# Antibody Fv design against an ACT domain-containing protein

The target is an ACT domain-containing protein from unclassified Candidatus Omnitrophota.

Target sequence: MIKAVLERQLMISVNNDVGMLAAVTSVITSTGINLLANCAYAIDNKAAFMFVTDDNNAAKKLLESHNVGVQEEEVIILSIDNKPGVLRAVTDKIAEAGIDLTLMYGSVDPGAELARIVMVAKNNLDVMMLIKTELERS

Starting Fv, numbered sequentially along each chain: VH: EVQLQQSGAELARPGASVKLSCKASGYTFTDYWIQWVKQRPGQGLEWIGAIDAEYDVTRYIQNFKGKATLTADKSSSTAYMQLSSLASEDSAVYYCARAVIDPDTGFRYYWGQGTSVTVSS VL: DIVMTQSPASLSMAIGEKVTIRCITSTDIGGQLNWYQQKPGEPPKLLISEANILQPGVPSRFSSSGYGTDFVFTIENMLSEDVADYYCLQTKQGPLTFGGGTKLEIK

Backbone model:
Amino acid sequence: MIKAVLERQLMISVNNDVGMLAAVTSVITSTGINLLANCAYAIDNKAAFMFVTDDNNAAKKLLESHNVGVQEEEVIILSIDNKPGVLRAVTDKIAEAGIDLTLMYGSVDPGAELARIVMVAKNNLDVMMLIKTELERS
Amino acid sequence: EVQLQQSGAELARPGASVKLSCKASGYTFTDYWIQWVKQRPGQGLEWIGAIDAEYDVTRYIQNFKGKATLTADKSSSTAYMQLSSLASEDSAVYYCARAVIDPDTGFRYYWGQGTSVTVSS
Amino acid sequence: DIVMTQSPASLSMAIGEKVTIRCITSTDIGGQLNWYQQKPGEPPKLLISEANILQPGVPSRFSSSGYGTDFVFTIENMLSEDVADYYCLQTKQGPLTFGGGTKLEIK
Repeated sequence: MIKAVLERQLMISVNNDVGMLAAVTSVITSTGINLLANCAYAIDNKAAFMFVTDDNNAAKKLLESHNVGVQEEEVIILSIDNKPGVLRAVTDKIAEAGIDLTLMYGSVDPGAELARIVMVAKNNLDVMMLIKTELERS
Repeated sequence: EVQLQQSGAELARPGASVKLSCKASGYTFTDYWIQWVKQRPGQGLEWIGAIDAEYDVTRYIQNFKGKATLTADKSSSTAYMQLSSLASEDSAVYYCARAVIDPDTGFRYYWGQGTSVTVSS
Repeated sequence: DIVMTQSPASLSMAIGEKVTIRCITSTDIGGQLNWYQQKPGEPPKLLISEANILQPGVPSRFSSSGYGTDFVFTIENMLSEDVADYYCLQTKQGPLTFGGGTKLEIK
């Protein structure tokens, strides 16, 4: 199975303090909101944390109430069978179409039936159209 | 100072319902979720669920769906948990709690003092 | 749900001895593990957050280490005031889950 949807990711920036990222995720999860995917990296003196939840509106409000500034960006959420070769079929098509991805990250539990991949392109709709017309069965 | 004041001990018969309260003070009630935790005598702690008092959004662990109902009253800054169809395994201390991000020490809770519920046949 | 296996369930120690409590998680939680102390009739008290951050006012004889799935909590030189129940809590993924607890007693 290969399915893509447009969704939103949440983004925070903190001064290079990885302990704060753990506290932020703990506040979200303490409410029962699930982190579906996340990625953290550092550039210069800043740490960036990007994540998708099962209720981004609630997560954003919650973080803002704890004085954590939150930005939102449009992303593609790719859901695929957690099997060898399925992700490659998607990435091969994207490469064949000459589409530049600016971000791709994933979170996969061993034993999970599906893998979830977050993607950003210069034009997300190009990726959506490619997936829906050439890869997705619906 | 942040305080969560819970209602007094409850004694109930099997099959009855009880409604526990958690009154918040020292902060803006609608800005934060209230979480609920169960502790049976001599046993560990078990997360029940949480509520966003502003929008009445709730989350429950699967085992408590149908058992616990979380509500909030903005005008009194009070969160409630109703436990229905009480059985002996519902005898426990129930805590409400509010999450905190401390920039120096990380994630923690402000806890209520707990409410004891005893179900006797 | 993330399963937290805490051991031992109970422990009797003499004053001055080293206490070791272990918490093993069913899934990698990074460092998102907290340690709580609970005395009778009281709510849980946070001792250590994020696997190794000691809370203000908590004596330095308390420590913890670990990352991923295997975590250890330690009390150096046990005192009578350390008699309590101890719990680990993971905050990586909802629902939040606690270890089964360790009852610490004086021998």

All structures and outcomes on this page come from model predictions rather than experiments.

## The target's Gly19–Thr31 helix and adjoining loop

The first mutant combines heavy-chain Phe107→Tyr and light-chain Leu96→Ser. Phe107 lies against target Ala23, Ser26, Val27 and Ser30, and Leu96 against target Thr29 and Ser30. With these replacements, the predicted complex seems far more loosely bound than that of the parent sequence, the best design so far. No reliable pose emerges. Both changes add polarity where nonpolar side chains cover the helix, and either could be responsible.

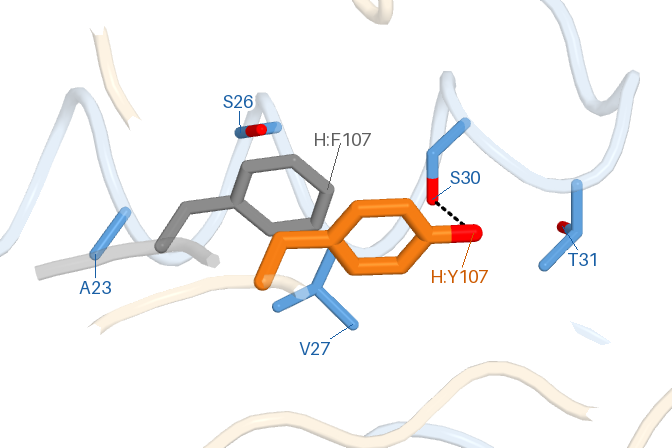
Heavy-chain Phe107→Tyr beside target Ala23, Ser26, Val27 and Ser30, with the old side chain gray, the new one orange and the target blue. Here and below, any dashes link polar atoms that lie close in one sampled model; the text follows the consensus of the predictions, so the two can differ.

Next come heavy-chain Arg59→Tyr and light-chain Glu50→Tyr. Arg59 rests on target Thr31, Gly32 and Ile33, hydrogen-bonds to the Gly32 backbone and forms a salt bridge with Asp54. Glu50 touches target Gly19 and Ala22 and hydrogen-bonds to the Ala23 backbone. I'd call this pair a heavy loser for predicted binding. The model cannot place the Fv with confidence. Tyrosine cannot supply the salt bridge, and a ring may also fit poorly near target Gly19.

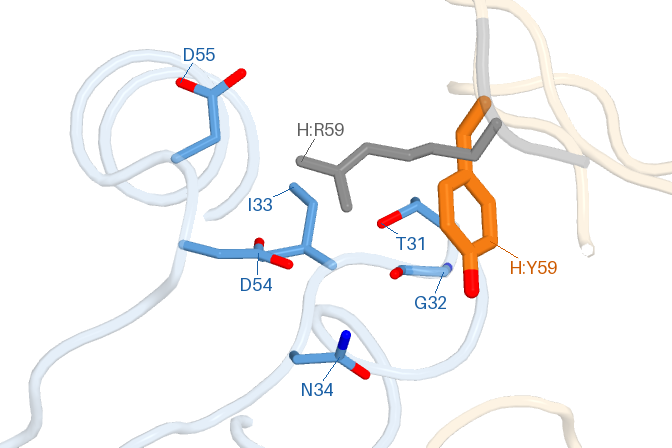
Heavy-chain Arg59→Tyr, laid onto the parent's pose, near target Thr31, Gly32, Ile33 and Asp54.

Heavy-chain Arg59→Ala alters the same loop contact, alongside heavy-chain Tyr109→Phe at a residue that only grazes target Ser30. Following these replacements, predicted binding is sharply reduced. The pose is again uncertain. Alanine gives up arginine's reach and charge, a likelier cause than the loss of one hydroxyl at 109.

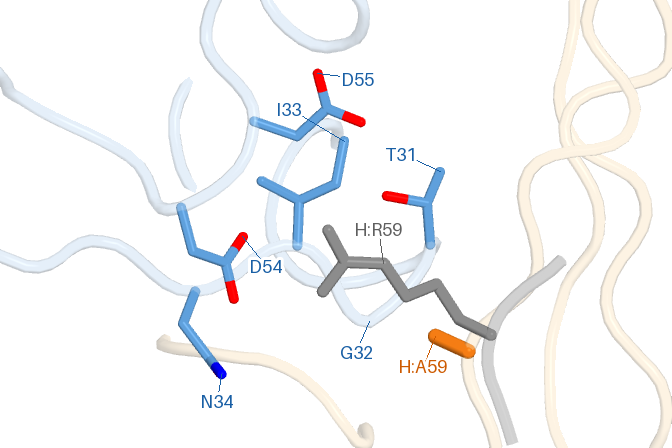
Heavy-chain Arg59→Ala, laid onto the parent's pose, near target Thr31, Gly32, Ile33 and Asp54.

## Heavy-chain edges and light-chain contacts

Heavy-chain Asp31→Thr is paired with heavy-chain Pro103→Arg. Asp31 hydrogen-bonds to target Ser65 through its backbone, while Pro103 has no steady contact. The double mutation spares predicted affinity, leaving it about level, and the parent sequence stays. Thr31 keeps the backbone bond and adds packing on target Ser65, and Arg103 just brushes target Asp17. Elsewhere, heavy-chain Thr30 and Gln35 lose their hydrogen bonds to target Lys61 and Ser30, and heavy-chain Tyr32 stops packing on target Ser65. Gains and losses may cancel.

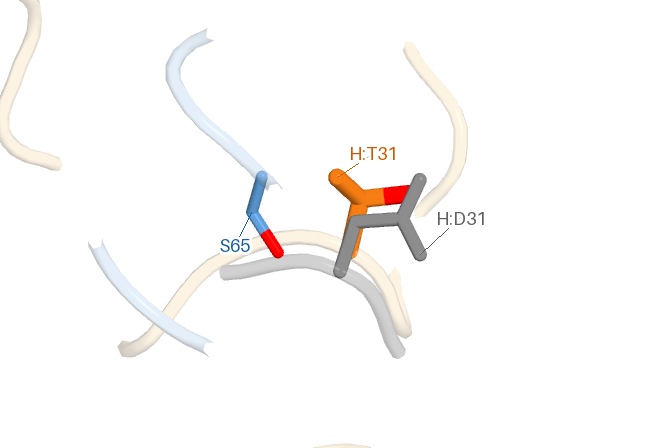
Heavy-chain Asp31→Thr beside target Ser65.

Another mutant carries heavy-chain Arg59→Gly, at the salt bridge to target Asp54, and light-chain Leu96→Thr, over target Thr29 and Ser30. According to the structural model, the pair greatly decreases binding. No dependable pose is found. Glycine removes the side chain altogether and threonine is shorter and more polar than leucine, so two neighboring contacts probably weaken at once.

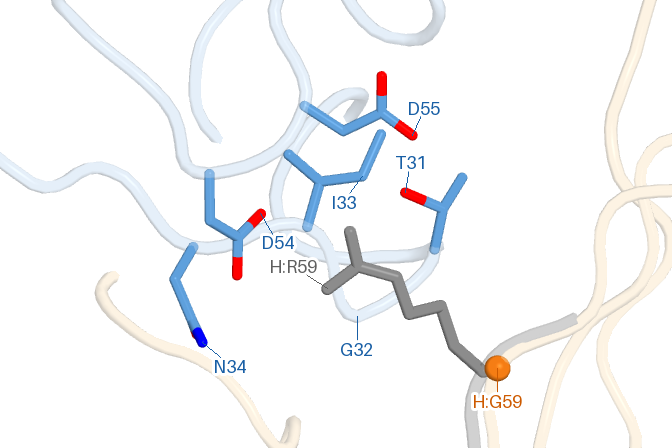
Heavy-chain Arg59→Gly, laid onto the parent's pose, near target Thr31, Gly32, Ile33 and Asp54.

Heavy-chain Tyr109→Leu comes with light-chain Gln32→Phe. Tyr109 skims target Ser30, whereas Gln32 contacts target Ala22 and Thr25 and hydrogen-bonds to Ser26. With both changes, the modelled complex seems much more loosely bound. Its arrangement is unresolved. Phenylalanine cannot make glutamine's hydrogen bond, though losing the ring at 109 could matter too.

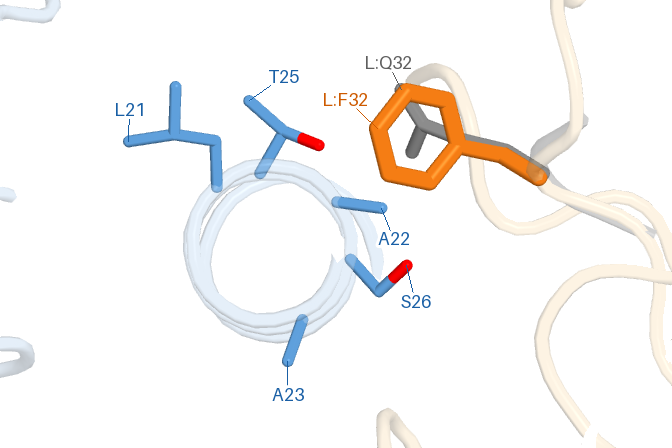
Light-chain Gln32→Phe, laid onto the parent's pose, near target Ala22, Thr25 and Ser26.

Heavy-chain Asp56→Gly and Val57→Thr are neighbors in CDR-H2. Asp56 makes no lasting target contact, and Val57 only grazes target Asp55. I'd call the pair a winner for predicted binding, and both replacements enter the parent sequence. Gly56 still has no steady contact and Thr57 still only grazes target Asp55, so the contacts do not explain the gain. Removing a negative charge near target Asp54 and Asp55 may help, as might glycine's freedom to turn the loop.

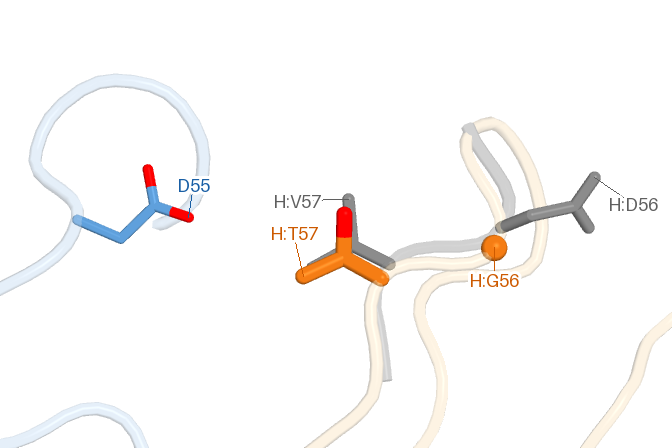
Heavy-chain Asp56→Gly and Val57→Thr near target Asp55.

## Around target Ser26, Ser30 and Thr31

The updated parent sequence receives heavy-chain Ala50→Val and light-chain Thr91→Ala. Ala50 sits against target Thr31. Light-chain Thr91 packs against and hydrogen-bonds to target Ser26, and its backbone bonds to target Thr29. Following the replacements, computed binding is strongly reduced. The model settles on no trustworthy pose. Valine may crowd a snug site, while alanine lacks the hydroxyl that probably pairs with target Ser26.

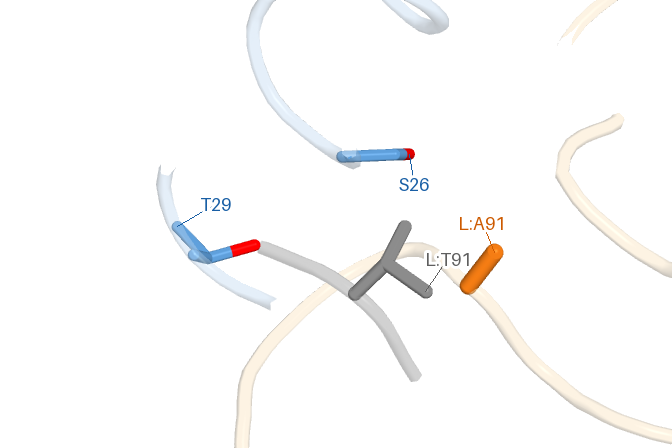
Light-chain Thr91→Ala beside target Ser26 and Thr29.

Heavy-chain Ile101→Asn is combined with heavy-chain Tyr109→Leu. Ile101 nestles among target Met20, Ala23, Val24, Val27 and His66, while Tyr109 lies at the edge of target Ser30. The double mutation severely compromises predicted affinity. No convincing complex forms in the model. An amide is likely a poor match for this mostly hydrophobic patch, but Leu109 is also present in an earlier mutant that fares badly and may contribute.

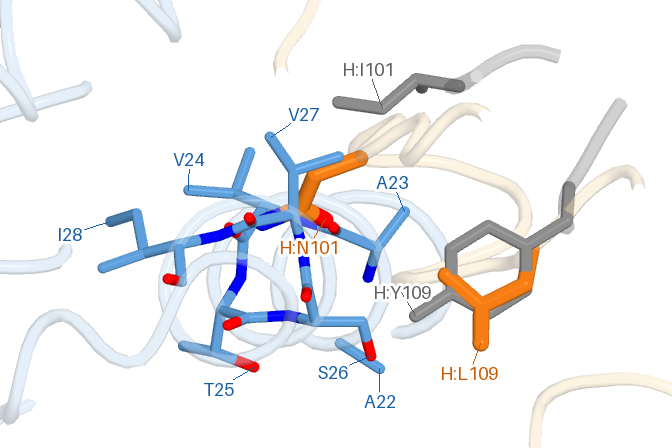
Heavy-chain Ile101→Asn and Tyr109→Leu, laid onto the parent's pose, near target Ala23, Val24 and Val27.

Heavy-chain Ala99→Glu and Phe107→Leu both fall in CDR-H3. In this parent sequence Ala99 lightly touches target Val27, Ser30 and His66, and Phe107 covers the helix from target Ala23 to Ser30. According to the structural model, the pair decreases binding by a wide margin. The pose is unreliable. Glutamate may push a long, charged group into a confined space, and leucine offers less surface than the ring.

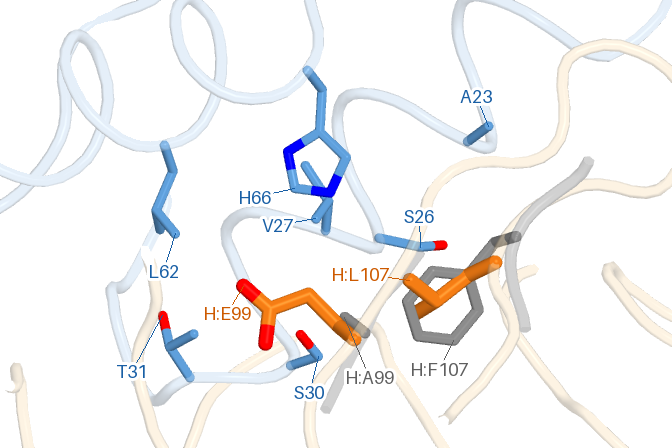
Heavy-chain Ala99→Glu and Phe107→Leu near target Ala23, Ser26, Val27, Ser30 and His66.

Heavy-chain Trp33→Tyr accompanies heavy-chain Arg59→Lys. Trp33 leans on target Thr31 and Ile33, which Arg59 also touches while reaching target Gly32 and Asp54. With these changes, the predicted complex seems far more loosely bound. There is no firm pose to inspect. Lysine keeps the charge, so arginine's flat group with several hydrogen-bond donors may be what counts, although the smaller ring at 33 could equally explain the loss.

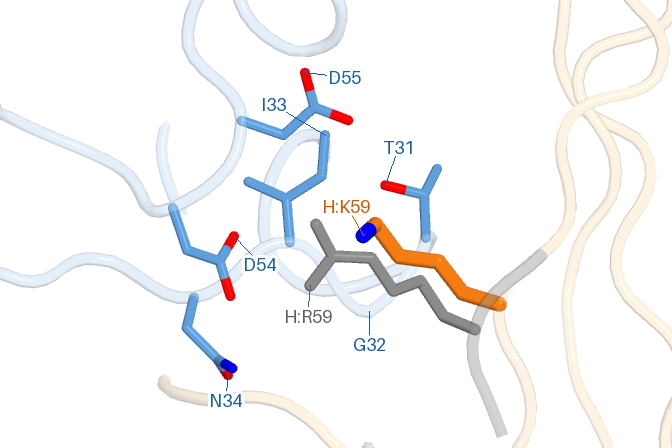
Heavy-chain Arg59→Lys near target Thr31, Gly32, Ile33 and Asp54.

Heavy-chain Arg59→His and Phe107→Asn alter the contacts with target Gly32 and Asp54 and with the helix around target Val27, respectively. I'd call this mutant a major loser for predicted binding. Its placement on the target is uncertain. Histidine is shorter than arginine and mostly uncharged, and asparagine is small and polar, so neither is likely to do its predecessor's job.

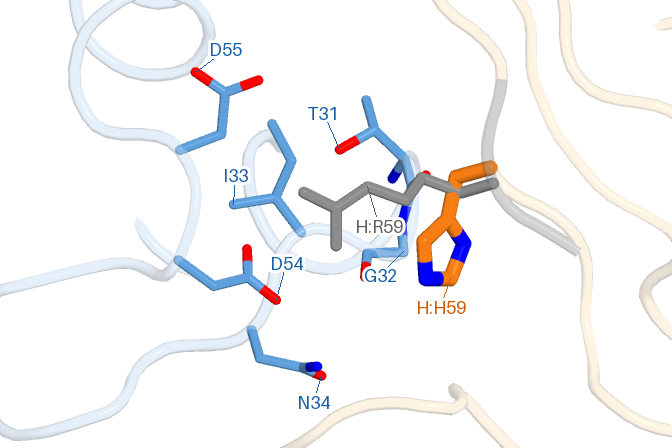
Heavy-chain Arg59→His, laid onto the parent's pose, near target Thr31, Gly32, Ile33 and Asp54.

## Around target Lys61, Ser65 and His66

Heavy-chain Ala99→Thr is joined by heavy-chain Tyr109→Phe. Both old residues make only glancing contact, Ala99 with target Val27, Ser30 and His66 and Tyr109 with target Ser30. Following the replacements, predicted binding is enhanced, and this mutant becomes the parent sequence.

Thr99 hydrogen-bonds to target His66 through both backbone and side chain, and Phe109 packs against target Ser30. Heavy-chain Trp33 gains contact with target Leu62, and heavy-chain Trp47 with target Ser30. In exchange, heavy-chain Phe107 leaves target Ser30, and the hydrogen bonds from heavy-chain Gln35 to target Ser30 and from light-chain Glu50 to target Ala23 disappear. A compact hydroxyl-bearing residue seems to suit 99 better than glutamate, though the credit cannot be divided between the two replacements. Phe109's presence here also points to Arg59→Ala as the problem in their earlier pairing.

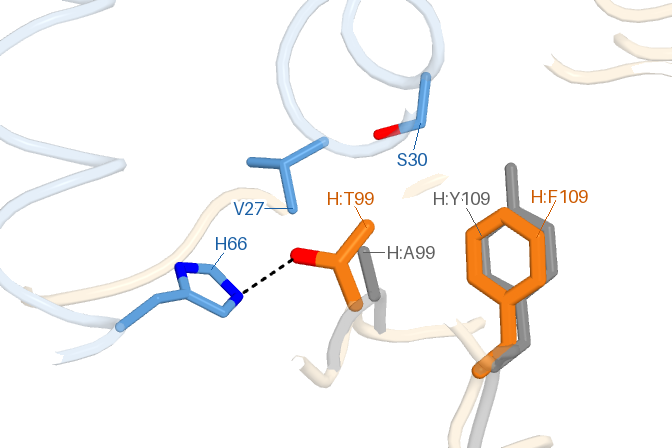
Heavy-chain Ala99→Thr and Tyr109→Phe beside target Val27, Ser30 and His66.

Heavy-chain Asp31→Val is tested with heavy-chain Tyr55→Phe. The Asp31 backbone bonds to target Ser65, and Tyr55 now only skims target Lys61. The double mutation compromises predicted affinity, so the parent sequence is kept. Val31 preserves the bond and adds packing on target Ser65, Phe55 still skims target Lys61, and heavy-chain Phe107 regains target Ser30. These contacts do not account for the decline. Removing polar groups from a probably exposed edge is one possible cause.

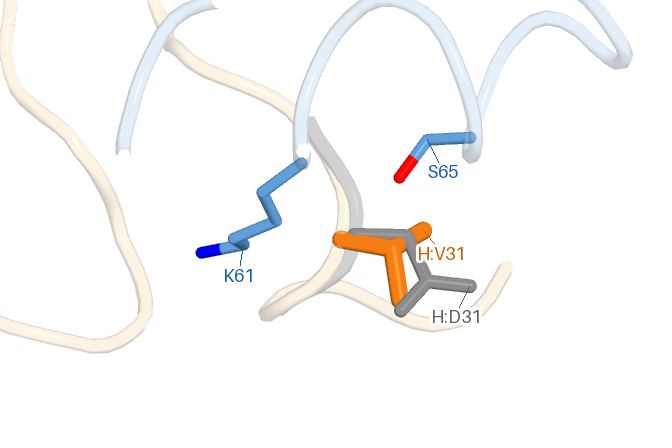
Heavy-chain Asp31→Val near target Lys61 and Ser65.

## The resulting interface

The best design carries heavy-chain Asp56→Gly, Val57→Thr, Ala99→Thr and Tyr109→Phe. Its predicted binding is far better than the starting design's, and its interface is modelled with confidence.

Final sequence: VH: EVQLQQSGAELARPGASVKLSCKASGYTFTDYWIQWVKQRPGQGLEWIGAIDAEYGTTRYIQNFKGKATLTADKSSSTAYMQLSSLASEDSAVYYCARTVIDPDTGFRFYWGQGTSVTVSS VL: DIVMTQSPASLSMAIGEKVTIRCITSTDIGGQLNWYQQKPGEPPKLLISEANILQPGVPSRFSSSGYGTDFVFTIENMLSEDVADYYCLQTKQGPLTFGGGTKLEIK

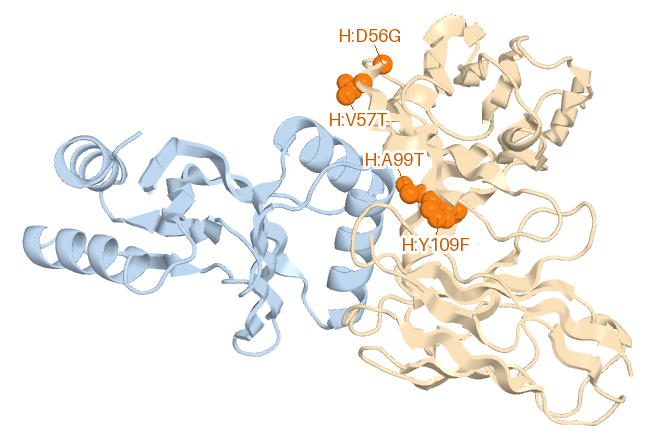
The whole final complex, with the target pale blue, the Fv pale orange and side chains that differ from the start as orange spheres.

The predictions favor nonpolar cover for the target helix: heavy-chain Ile101 and Phe107 over target Ala23 and Val27, and heavy-chain Phe109 and light-chain Leu96 at target Ser30. Target Thr31 is met by a small heavy-chain Ala50 and the large rings of heavy-chain Trp33 and Trp47. The favored polar partners are heavy-chain Arg59 for target Gly32 and Asp54, light-chain Gln32 and Thr91 for target Ser26, and heavy-chain Thr99 for target His66. Heavy-chain Glu54 keeps a salt bridge to target Lys61, though it is never varied.

Because every mutant carries two replacements, single-position preferences remain inferences. The predictions argue against replacing heavy-chain Arg59, shrinking or adding polarity to the nonpolar residues that cover the helix, removing the hydrogen-bond partners of target Ser26, or putting a long acidic side chain at heavy-chain 99. They favor changes at lightly engaged positions, namely glycine and threonine at heavy-chain 56 and 57 and threonine and phenylalanine at heavy-chain 99 and 109, but not the more hydrophobic pairing tried at heavy-chain 31 and 55.